Q: The target is the phage tail assembly chaperone-like domain-containing protein from Pseudomonas, possibly just one domain of it: MWRDSEIQRISWVRDRHRDQLDMGLKTTLSTEQFKELLKYTQALRDWPQAESFPSIAKRPAGLPWLDAVAQ

The starting binder is a nanobody, numbered sequentially along its chain: QVQLVESGGGLVQAGASLRLSCAASGSIDYSPSNIMGWYRQAPGKQRELVAAINLGNVNTNYADSVKGRFTISRDRAKNMVYLQMNSLKPEDTAVYYCNFVEFRRYGFTESWGQGTQVTVSS

Predicted complex (target, then binder):
């Protein structure tokens, strides 16, 4: 399903951010981007419970910067 | 596998400058997931981060003890990373290691050079 695939696609970006912090490295994401990523992840988790589910047009909006940093 | 070879170490007097070079071989992606850096280890001490550079966006970070004196840079065409060390102090004496971290979908991998000795006499 799209939602599960999207969560899997972005979960490693969250893990990378945490690993970078633990290693003392400057993180690839800004603090603001990381907050946006967390909010998007939660919206994806909640998506099956939304009144508009499963409308493709009403899916949680993606993050425009995400593909550039999720390489 | 990425292989790293450091050069440019030596014995210098306090106040001198040195430039360390790290030659990378193998496939390196210049993406924001990949970071190169320099660590150092003095006898009897733990290895510590000195400087790191993100290969994709070129953001840098430095240990407080070297800020304003050391500069990390990269040359993508030559597949090289440099550490310019100015105003050297005896406490900078250490083996300096080049490091490459590749962050992937399931964690990260590290590659290390063999190290180059920097000795700063008073």
């Amino acid at each position: 399903m799209w939602r599960d695939s999207e969560i899997q696609r972005i979960s490693w970006v969250r893990d990378r951010h945490r690993d970078q912090l633990d290693m003392g490295l400057k993180t690839t994401l800004s603090t603001e981007q990381f907050k946006e990523l967390l909010k998007y992840t939660q919206a994806l988790r909640d998506w099956p419970q939304a009144e508009s589910f499963p409308s493709i047009a009403k899916r949680p909006a993606g993050l425009p910067w995400l593909d550039a940093v999720a390489q | 596998q990425v292989q790293l070879v450091e050069s440019g170490g030596g014995l210098v007097q306090a106040g001198a400058s040195l430039r360390l070079s790290c030659a990378a071989s193998g496939s390196i992606d210049y993406s924001p997931s990949n970071i190169m850096g320099w660590y150092r280890q003095a006898p009897g001490k733990q290895r510590e981060l000195v400087a790191a550079i993100n290969l994709g966006n070129v953001n840098t970070n430095y240990a407080d003890s070297v800020k304003g004196r050391f500069t990390i840079s990269r040359d993508r065409a030559k597949n090289m990373v440099y550490l310019q060390m100015n105003s050297l102090k005896p406490e900078d004496t250490a083996v300096y290691y080049c490091n490459f971290v590749e962050f992937r979908r399931y964690g990260f991998t590290e590659s290390w050079g063999q190290g180059t000795q920097v000795t700063v006499s008073s």

A: All structures and effects described here are computed predictions, not measurements, and real binding may differ.

Q: The binder's Pro32, in CDR1, touches the target's Val69 and hydrogen-bonds through its backbone to Thr28. Its Phe103, in CDR3, rests against the target's Arg16, Gln20, Met23 and Leu25. In which direction do glycine in place of Pro32 and leucine in place of Phe103 push predicted binding?

A: Downward from the start, and no reliable pose emerges. A looser loop or the missing ring could be responsible.

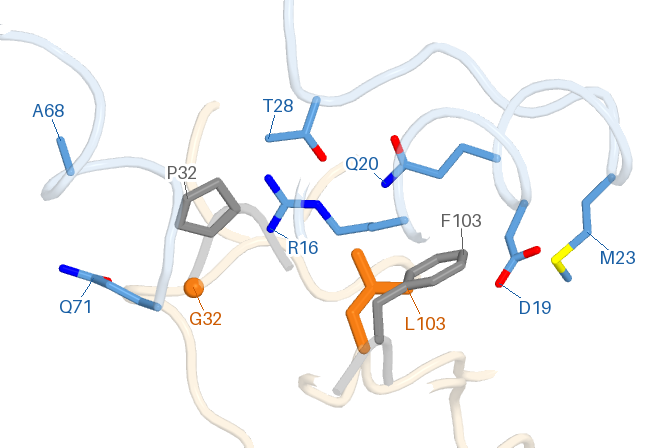
Binder substitutions Gly32 and Leu103 are overlaid on the earlier pose near the target's Arg16, Met23 and Thr28, with old side chains gray, new ones orange and target residues blue. Dashes in these pictures mark polar contacts in a single prediction; the text goes by what most predictions agree on, which may be fewer bonds.

Q: Beside the binder's Phe103, Arg104 grazes the target's Trp12. State whether threonine in place of Phe103, with glutamate in place of Arg104, is predicted to be favourable or unfavourable.

A: Unfavourable, with the placement uncertain. Threonine probably covers less of the target than the ring, though the charge reversal may also matter.

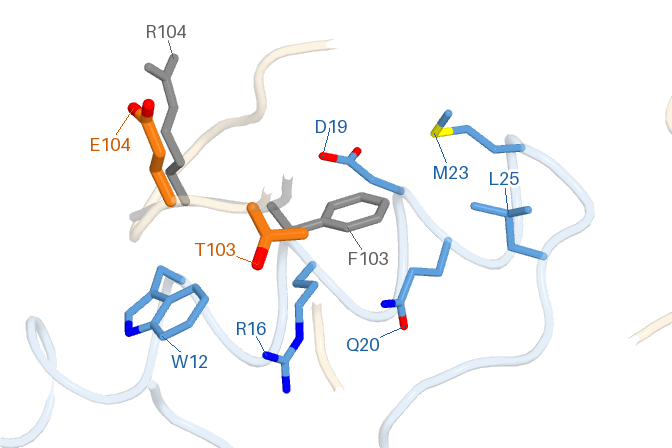
Binder substitutions Thr103 and Glu104 are overlaid on the earlier pose near the target's Trp12, Arg16 and Met23.

Q: The binder's Asn59, in CDR2, lies against the target's Lys26, while its Gly107, in CDR3, has no lasting contact. In what direction, if any, would aspartate in place of Asn59 and tyrosine in place of Gly107 move predicted binding?

A: Downward, without a dependable pose. Aspartate should complement lysine, so suspicion falls on the bulky tyrosine.

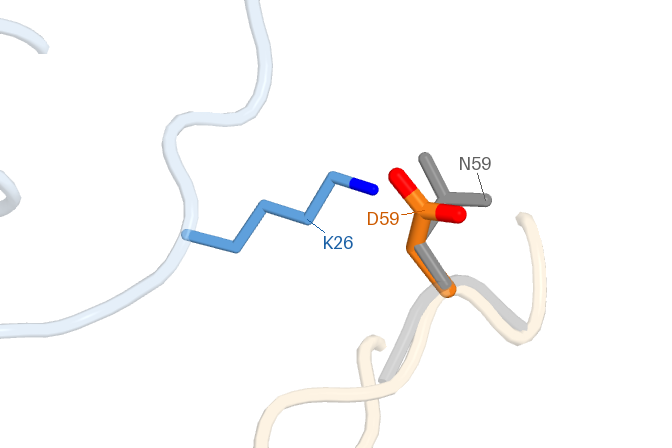
Binder substitution Asp59 is overlaid on the earlier pose beside the target's Lys26.

Q: Near the binder's Asn59, Asn57 brushes the target's Thr28. Which way do serine in place of Asn57 and tryptophan in place of Asn59 push modelled binding?

A: Downward, and the complex is poorly defined. Tryptophan may be too large beside the target's Lys26, but its effect is not isolated.

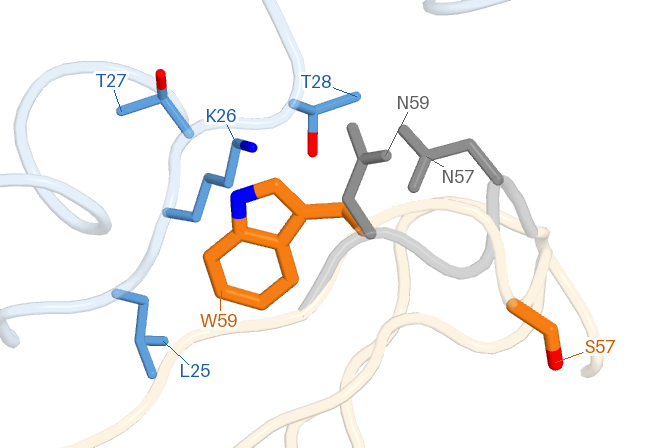
Binder substitutions Ser57 and Trp59 are overlaid on the earlier pose by the target's Leu25 through Thr28.

Q: The binder's Phe108, in CDR3, contacts the target's Asp19 and Met23, adjoining Phe103's patch. Is asparagine in place of Phe103, with leucine in place of Phe108, expected to be favourable or unfavourable?

A: Unfavourable, so the start remains the running best. No convincing pose appears, perhaps because both rings are lost at once.

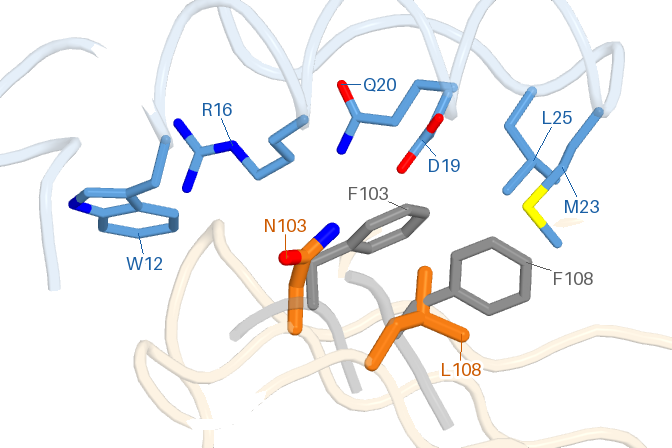
Binder substitutions Asn103 and Leu108 are overlaid on the earlier pose near the target's Arg16, Asp19 and Met23.

Q: Return to the binder's Asn59 and Arg104, by the target's Lys26 and Trp12 respectively. Where, if anywhere, would aspartate in place of Asn59 and glycine in place of Arg104 move predicted binding?

A: Upward, and both carry forward in a new running best. Asp59 forms a salt bridge with the target's Lys26, and Gly104 still skims Trp12, although the binder's Ser33 loses a hydrogen bond to the target's Gln71 backbone. Charge pairing plausibly helps, but so might removing the arginine.

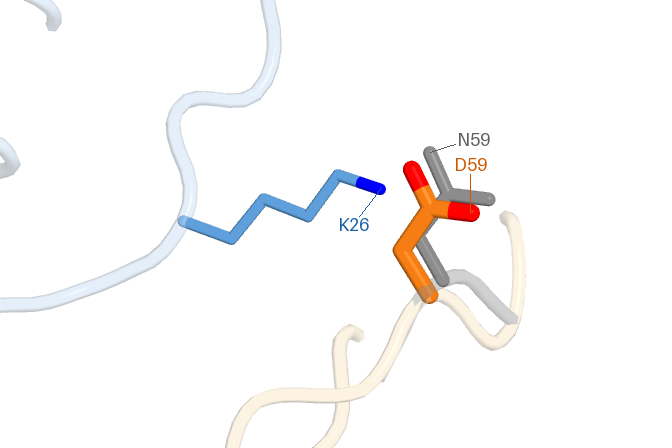
Binder substitution Asp59 is shown with the target's Lys26.

Q: In which direction does lysine in place of the binder's Phe108, which lies against the target's Asp19 and Met23, push predicted binding?

A: Upward, and Lys108 joins the running best. It forms a salt bridge with the target's Asp19, probably a better match for that acid than a ring. The pose also shifts: the binder's Ile35, Tyr39 and Leu49 now meet the target's Met23, while its Pro32 and Asn61 lose contacts with the target's Thr28 and Lys26 respectively.

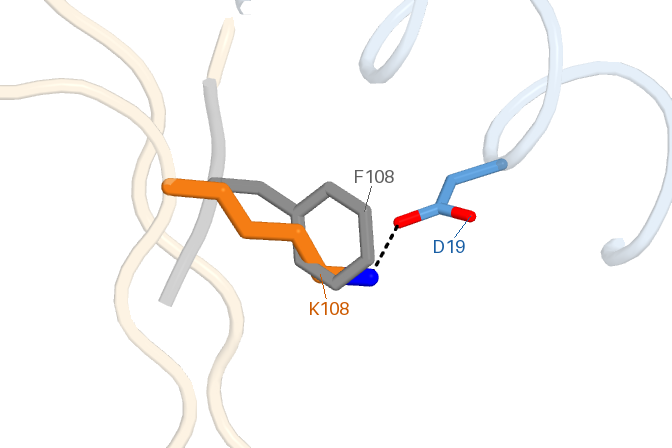
Binder substitution Lys108 is shown by the target's Asp19, with the old binder overlaid on the new pose.

Q: The binder's Asp59 now rests on the target's Lys26 and hydrogen-bonds to its backbone, while the binder's Tyr106, in CDR3, makes no consistent contact. State whether glutamate in place of Asp59, with phenylalanine in place of Tyr106, is predicted to be favourable or unfavourable.

A: Neither; it looks neutral, and the running best stands. Glu59 keeps those contacts and reaches the target's Leu25, while Phe106 stays unengaged. Either acid seems to fit.

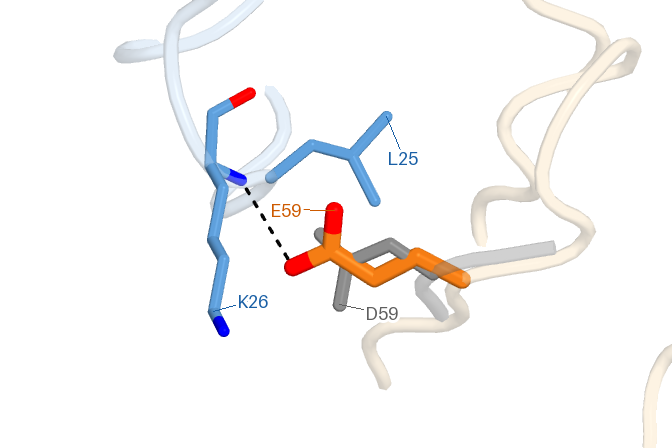
Binder substitution Glu59 is shown with the target's Leu25 and Lys26.

Q: The backbone of the binder's Gly104 hydrogen-bonds to the target's Trp12. In what direction, if any, would serine in place of Gly104 move predicted binding?

A: No direction; it stays about level and is not kept. Ser104 only brushes the target's Trp12, suggesting that the hydrogen bond is dispensable.

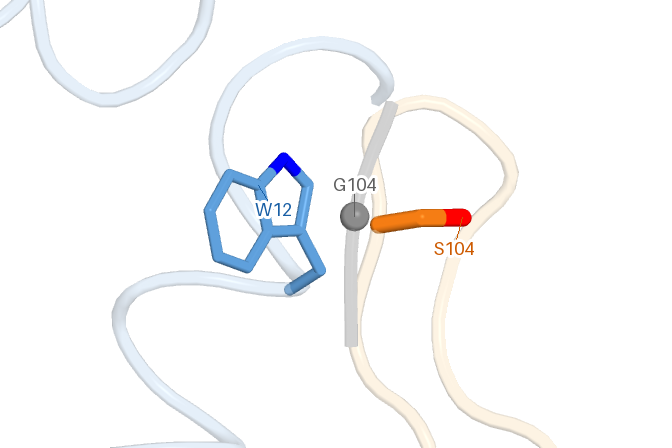
Binder substitution Ser104 is shown with the target's Trp12.

Q: The binder's Ser33, in CDR1, hydrogen-bonds to the target's Arg16, and its Asp59 holds the target's Lys26. Which way do threonine in place of Ser33 and tyrosine in place of Asp59 push modelled binding?

A: Sharply downward, leaving no trustworthy pose. Threonine retains a hydroxyl, so trading the acid for a large ring may be the greater problem.

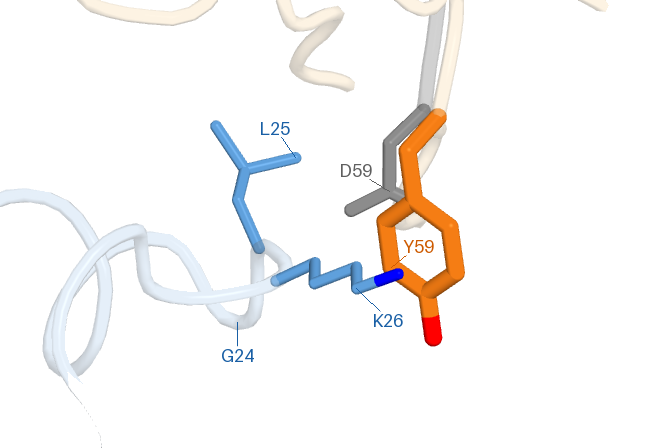
Binder substitution Tyr59 is shown with the target's Gly24, Leu25 and Lys26.

Q: The binder's Gly107 now lightly touches the target's Trp12, and its Ser33 bonds to the target's Arg16. Is proline in place of Ser33, with leucine in place of Gly107, expected to be favourable or unfavourable?

A: Strongly unfavourable, with the pose unresolved. Proline lacks the hydroxyl, and both substitutions restrict backbone freedom, so either could contribute.

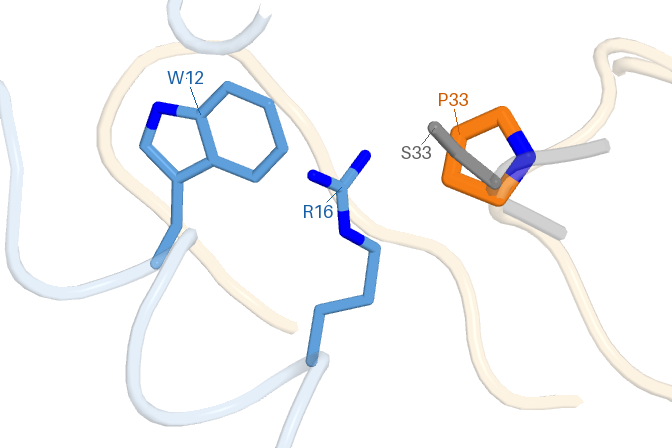
Binder substitution Pro33 is shown with the target's Trp12 and Arg16.

Q: The binder's Ile35, in CDR1, nestles against the target's Met23 and Leu25, and its Asp59 against the target's Lys26. Where, if anywhere, would valine in place of Ile35 and glutamine in place of Asp59 move predicted binding?

A: Far downward. Yet Val35 keeps the same partners, and Gln59 touches what glutamate did. The contacts do not explain the drop; lost charge or lost hydrophobic bulk might.

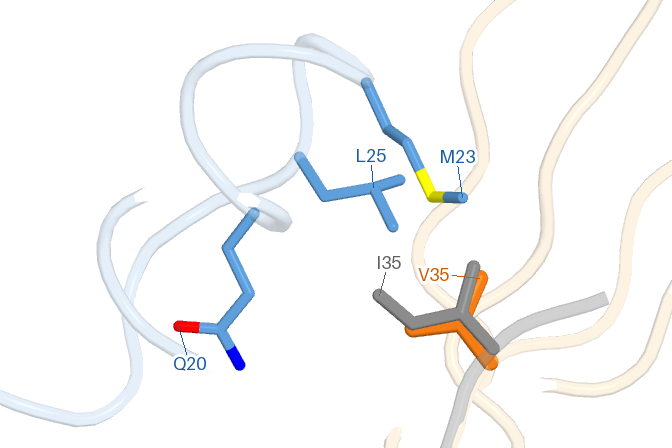
Binder substitution Val35 is shown with the target's Gln20, Met23 and Leu25.

Q: The binder's Phe103 now spans the target's Trp12, Asp15, Arg16 and Asp19, with the binder's Ser33 also bonding to Arg16. In which direction do alanine in place of Ser33 and valine in place of Phe103 push predicted binding?

A: Steeply downward. Ala33 touches the target's Arg16 without a hydrogen bond, and Val103 reaches only Trp12 and Asp15. The binder's Pro32 gains a backbone bond to the target's Gln20, while Gly104 loses its own to Trp12. Both smaller side chains probably weaken the hold on this helix.

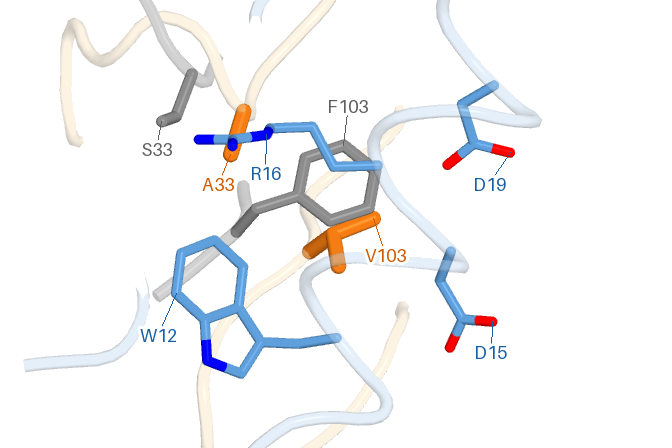
Binder substitutions Ala33 and Val103 are shown with the target's Trp12, Asp15, Arg16 and Asp19.

Q: The binder's Asn54, in CDR2, grazes the target's Gln20 and Leu25, and its Lys108 pairs with the target's Asp19. State whether glycine in place of Asn54, with glutamate in place of Lys108, is predicted to be favourable or unfavourable.

A: Very unfavourable, with no credible pose. Repulsion from the target's Asp19 and nearby Asp15 is the likely cause, though the glycine may contribute.

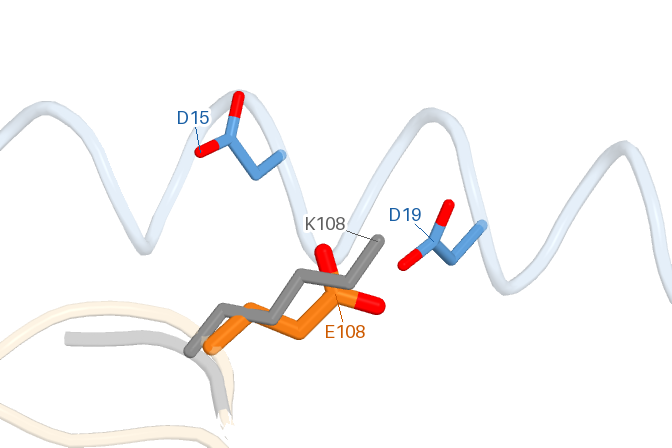
Binder substitution Glu108 is shown with the target's Asp15 and Asp19.

Q: The binder's Ile35 contacts the target's Met23 and Leu25, while its Asn57 has no persistent partner. In what direction, if any, would leucine in place of Ile35 and threonine in place of Asn57 move predicted binding?

A: Upward, and both enter the running best. Leu35 lies against the target's Asp19, Gln20 and Met23, although the binder's Tyr39 leaves Met23. Thr57 remains unengaged, so leucine's fit along the helix is the likelier, though unproven, explanation.

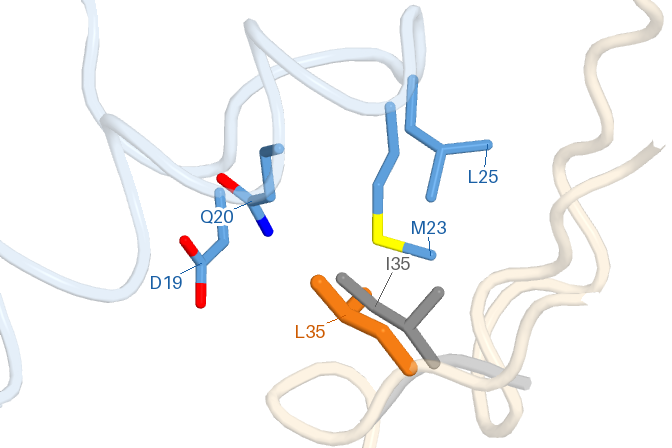
Binder substitution Leu35 is shown with the target's Asp19, Gln20, Met23 and Leu25.

Q: The binder's Phe103 still covers the target's helix from Trp12 to Asp19, and its Gly104 bonds to that tryptophan. Which way do valine in place of Phe103 and arginine in place of Gly104 push modelled binding?

A: Far downward. Val103 keeps only the target's Trp12 and Arg16, and Arg104 loses the backbone bond. New contacts from the binder's Pro32, Leu35 and Arg105 do not compensate. Valine again seems too small, though arginine may share the blame.

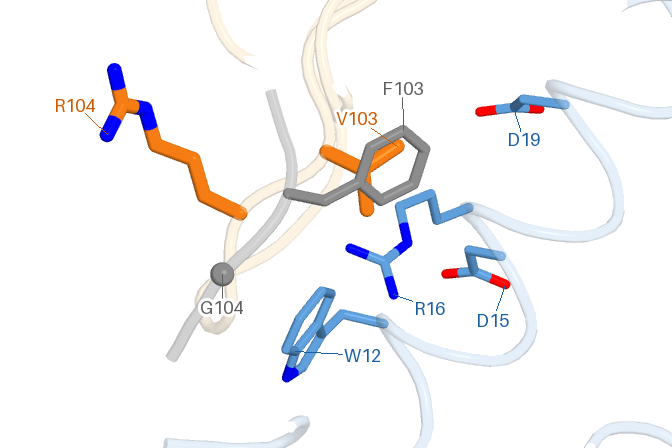
Binder substitutions Val103 and Arg104 are shown with the target's Trp12, Asp15, Arg16 and Asp19.

Q: Is tyrosine in place of the binder's Ser33, the hydrogen-bond partner of the target's Arg16, expected to be favourable or unfavourable?

A: Unfavourable. Tyr33 leans on the target's Arg16 without that bond, though the binder's Leu35 gains contact with the target's Leu25. Serine's short reach apparently positions its hydroxyl better.

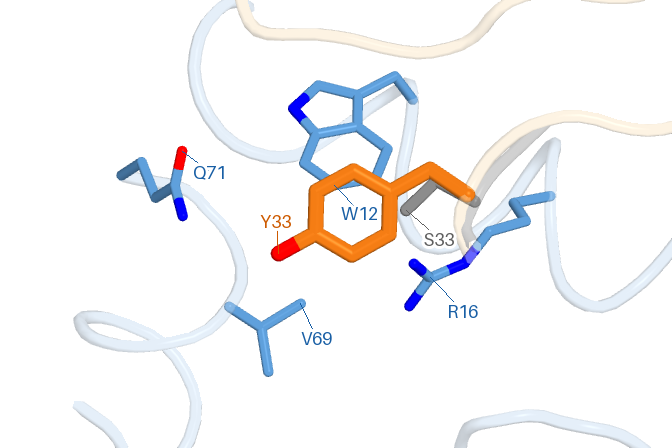
Binder substitution Tyr33 is shown with the target's Trp12, Arg16, Val69 and Gln71.

Q: Where, if anywhere, would tyrosine in place of the binder's Gly104, whose backbone bonds to the target's Trp12, move predicted binding?

A: Downward. Tyr104 merely skims the target's Trp12, while the binder's Tyr106 picks up the target's Arg9. Serine gave up the same bond harmlessly, so bulk is the more plausible problem.

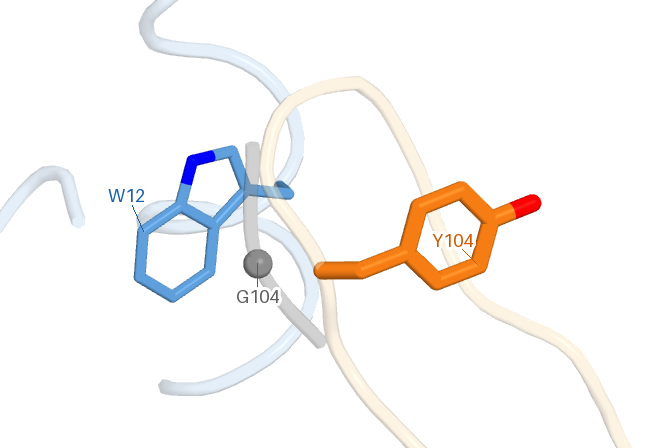
Binder substitution Tyr104 is shown with the target's Trp12.

Q: In which direction does aspartate in place of the binder's Gly107, which brushes the target's Trp12, push predicted binding?

A: Downward. Asp107 makes the same faint contact, which leaves the result unexplained. Tyrosine and leucine here also appear in weaker designs, so the loop may need glycine's flexibility.

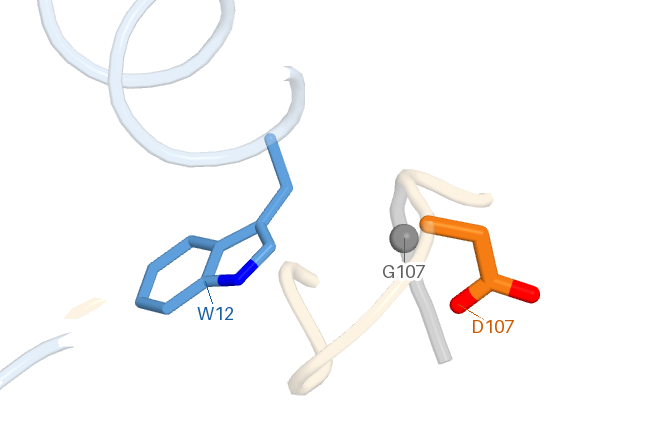
Binder substitution Asp107 is shown with the target's Trp12.

Q: Which design is best overall?

A: The one carrying Leu35, Thr57, Asp59, Gly104 and Lys108. Its predicted binding is far better than the start's, with moderate confidence in the interface.

Its sequence is: QVQLVESGGGLVQAGASLRLSCAASGSIDYSPSNLMGWYRQAPGKQRELVAAINLGTVDTNYADSVKGRFTISRDRAKNMVYLQMNSLKPEDTAVYYCNFVEFGRYGKTESWGQGTQVTVSS

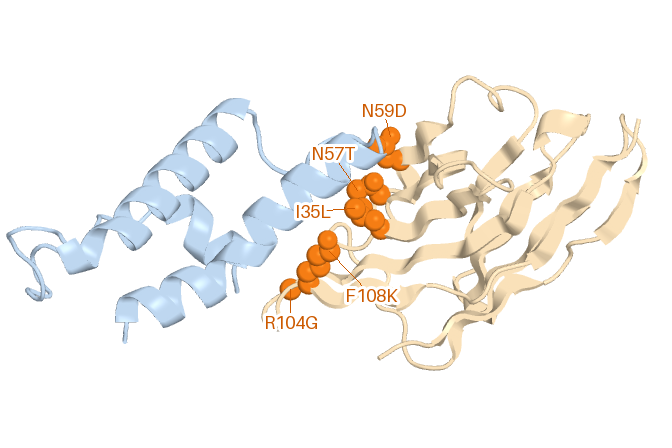
The final complex shows the target in pale blue and the binder in pale orange, with side chains that differ from the start as orange spheres.

Q: What does this target want from a binder?

A: Along the target's helix, the predictions favor a broad aromatic ring at binder position 103 covering Trp12, Asp15, Arg16 and Asp19, a serine at 33 bonding to Arg16, and a positive charge at 108 facing Asp19. Around the target's Met23, they favor hydrophobic contact from the binder's Leu35, Leu49 and Ala52, with the binder's Asn61 bonding to that methionine's backbone. Beside the target's Lys26, aspartate or glutamate suits binder position 59.

They also favor glycine or serine at binder position 104 and glycine at 107. They argue against tyrosine at 33 or 104 and aspartate at 107. On the less certain evidence of paired substitutions, they also discourage shrinking 103, placing an acid at 108, or putting a large ring at 59.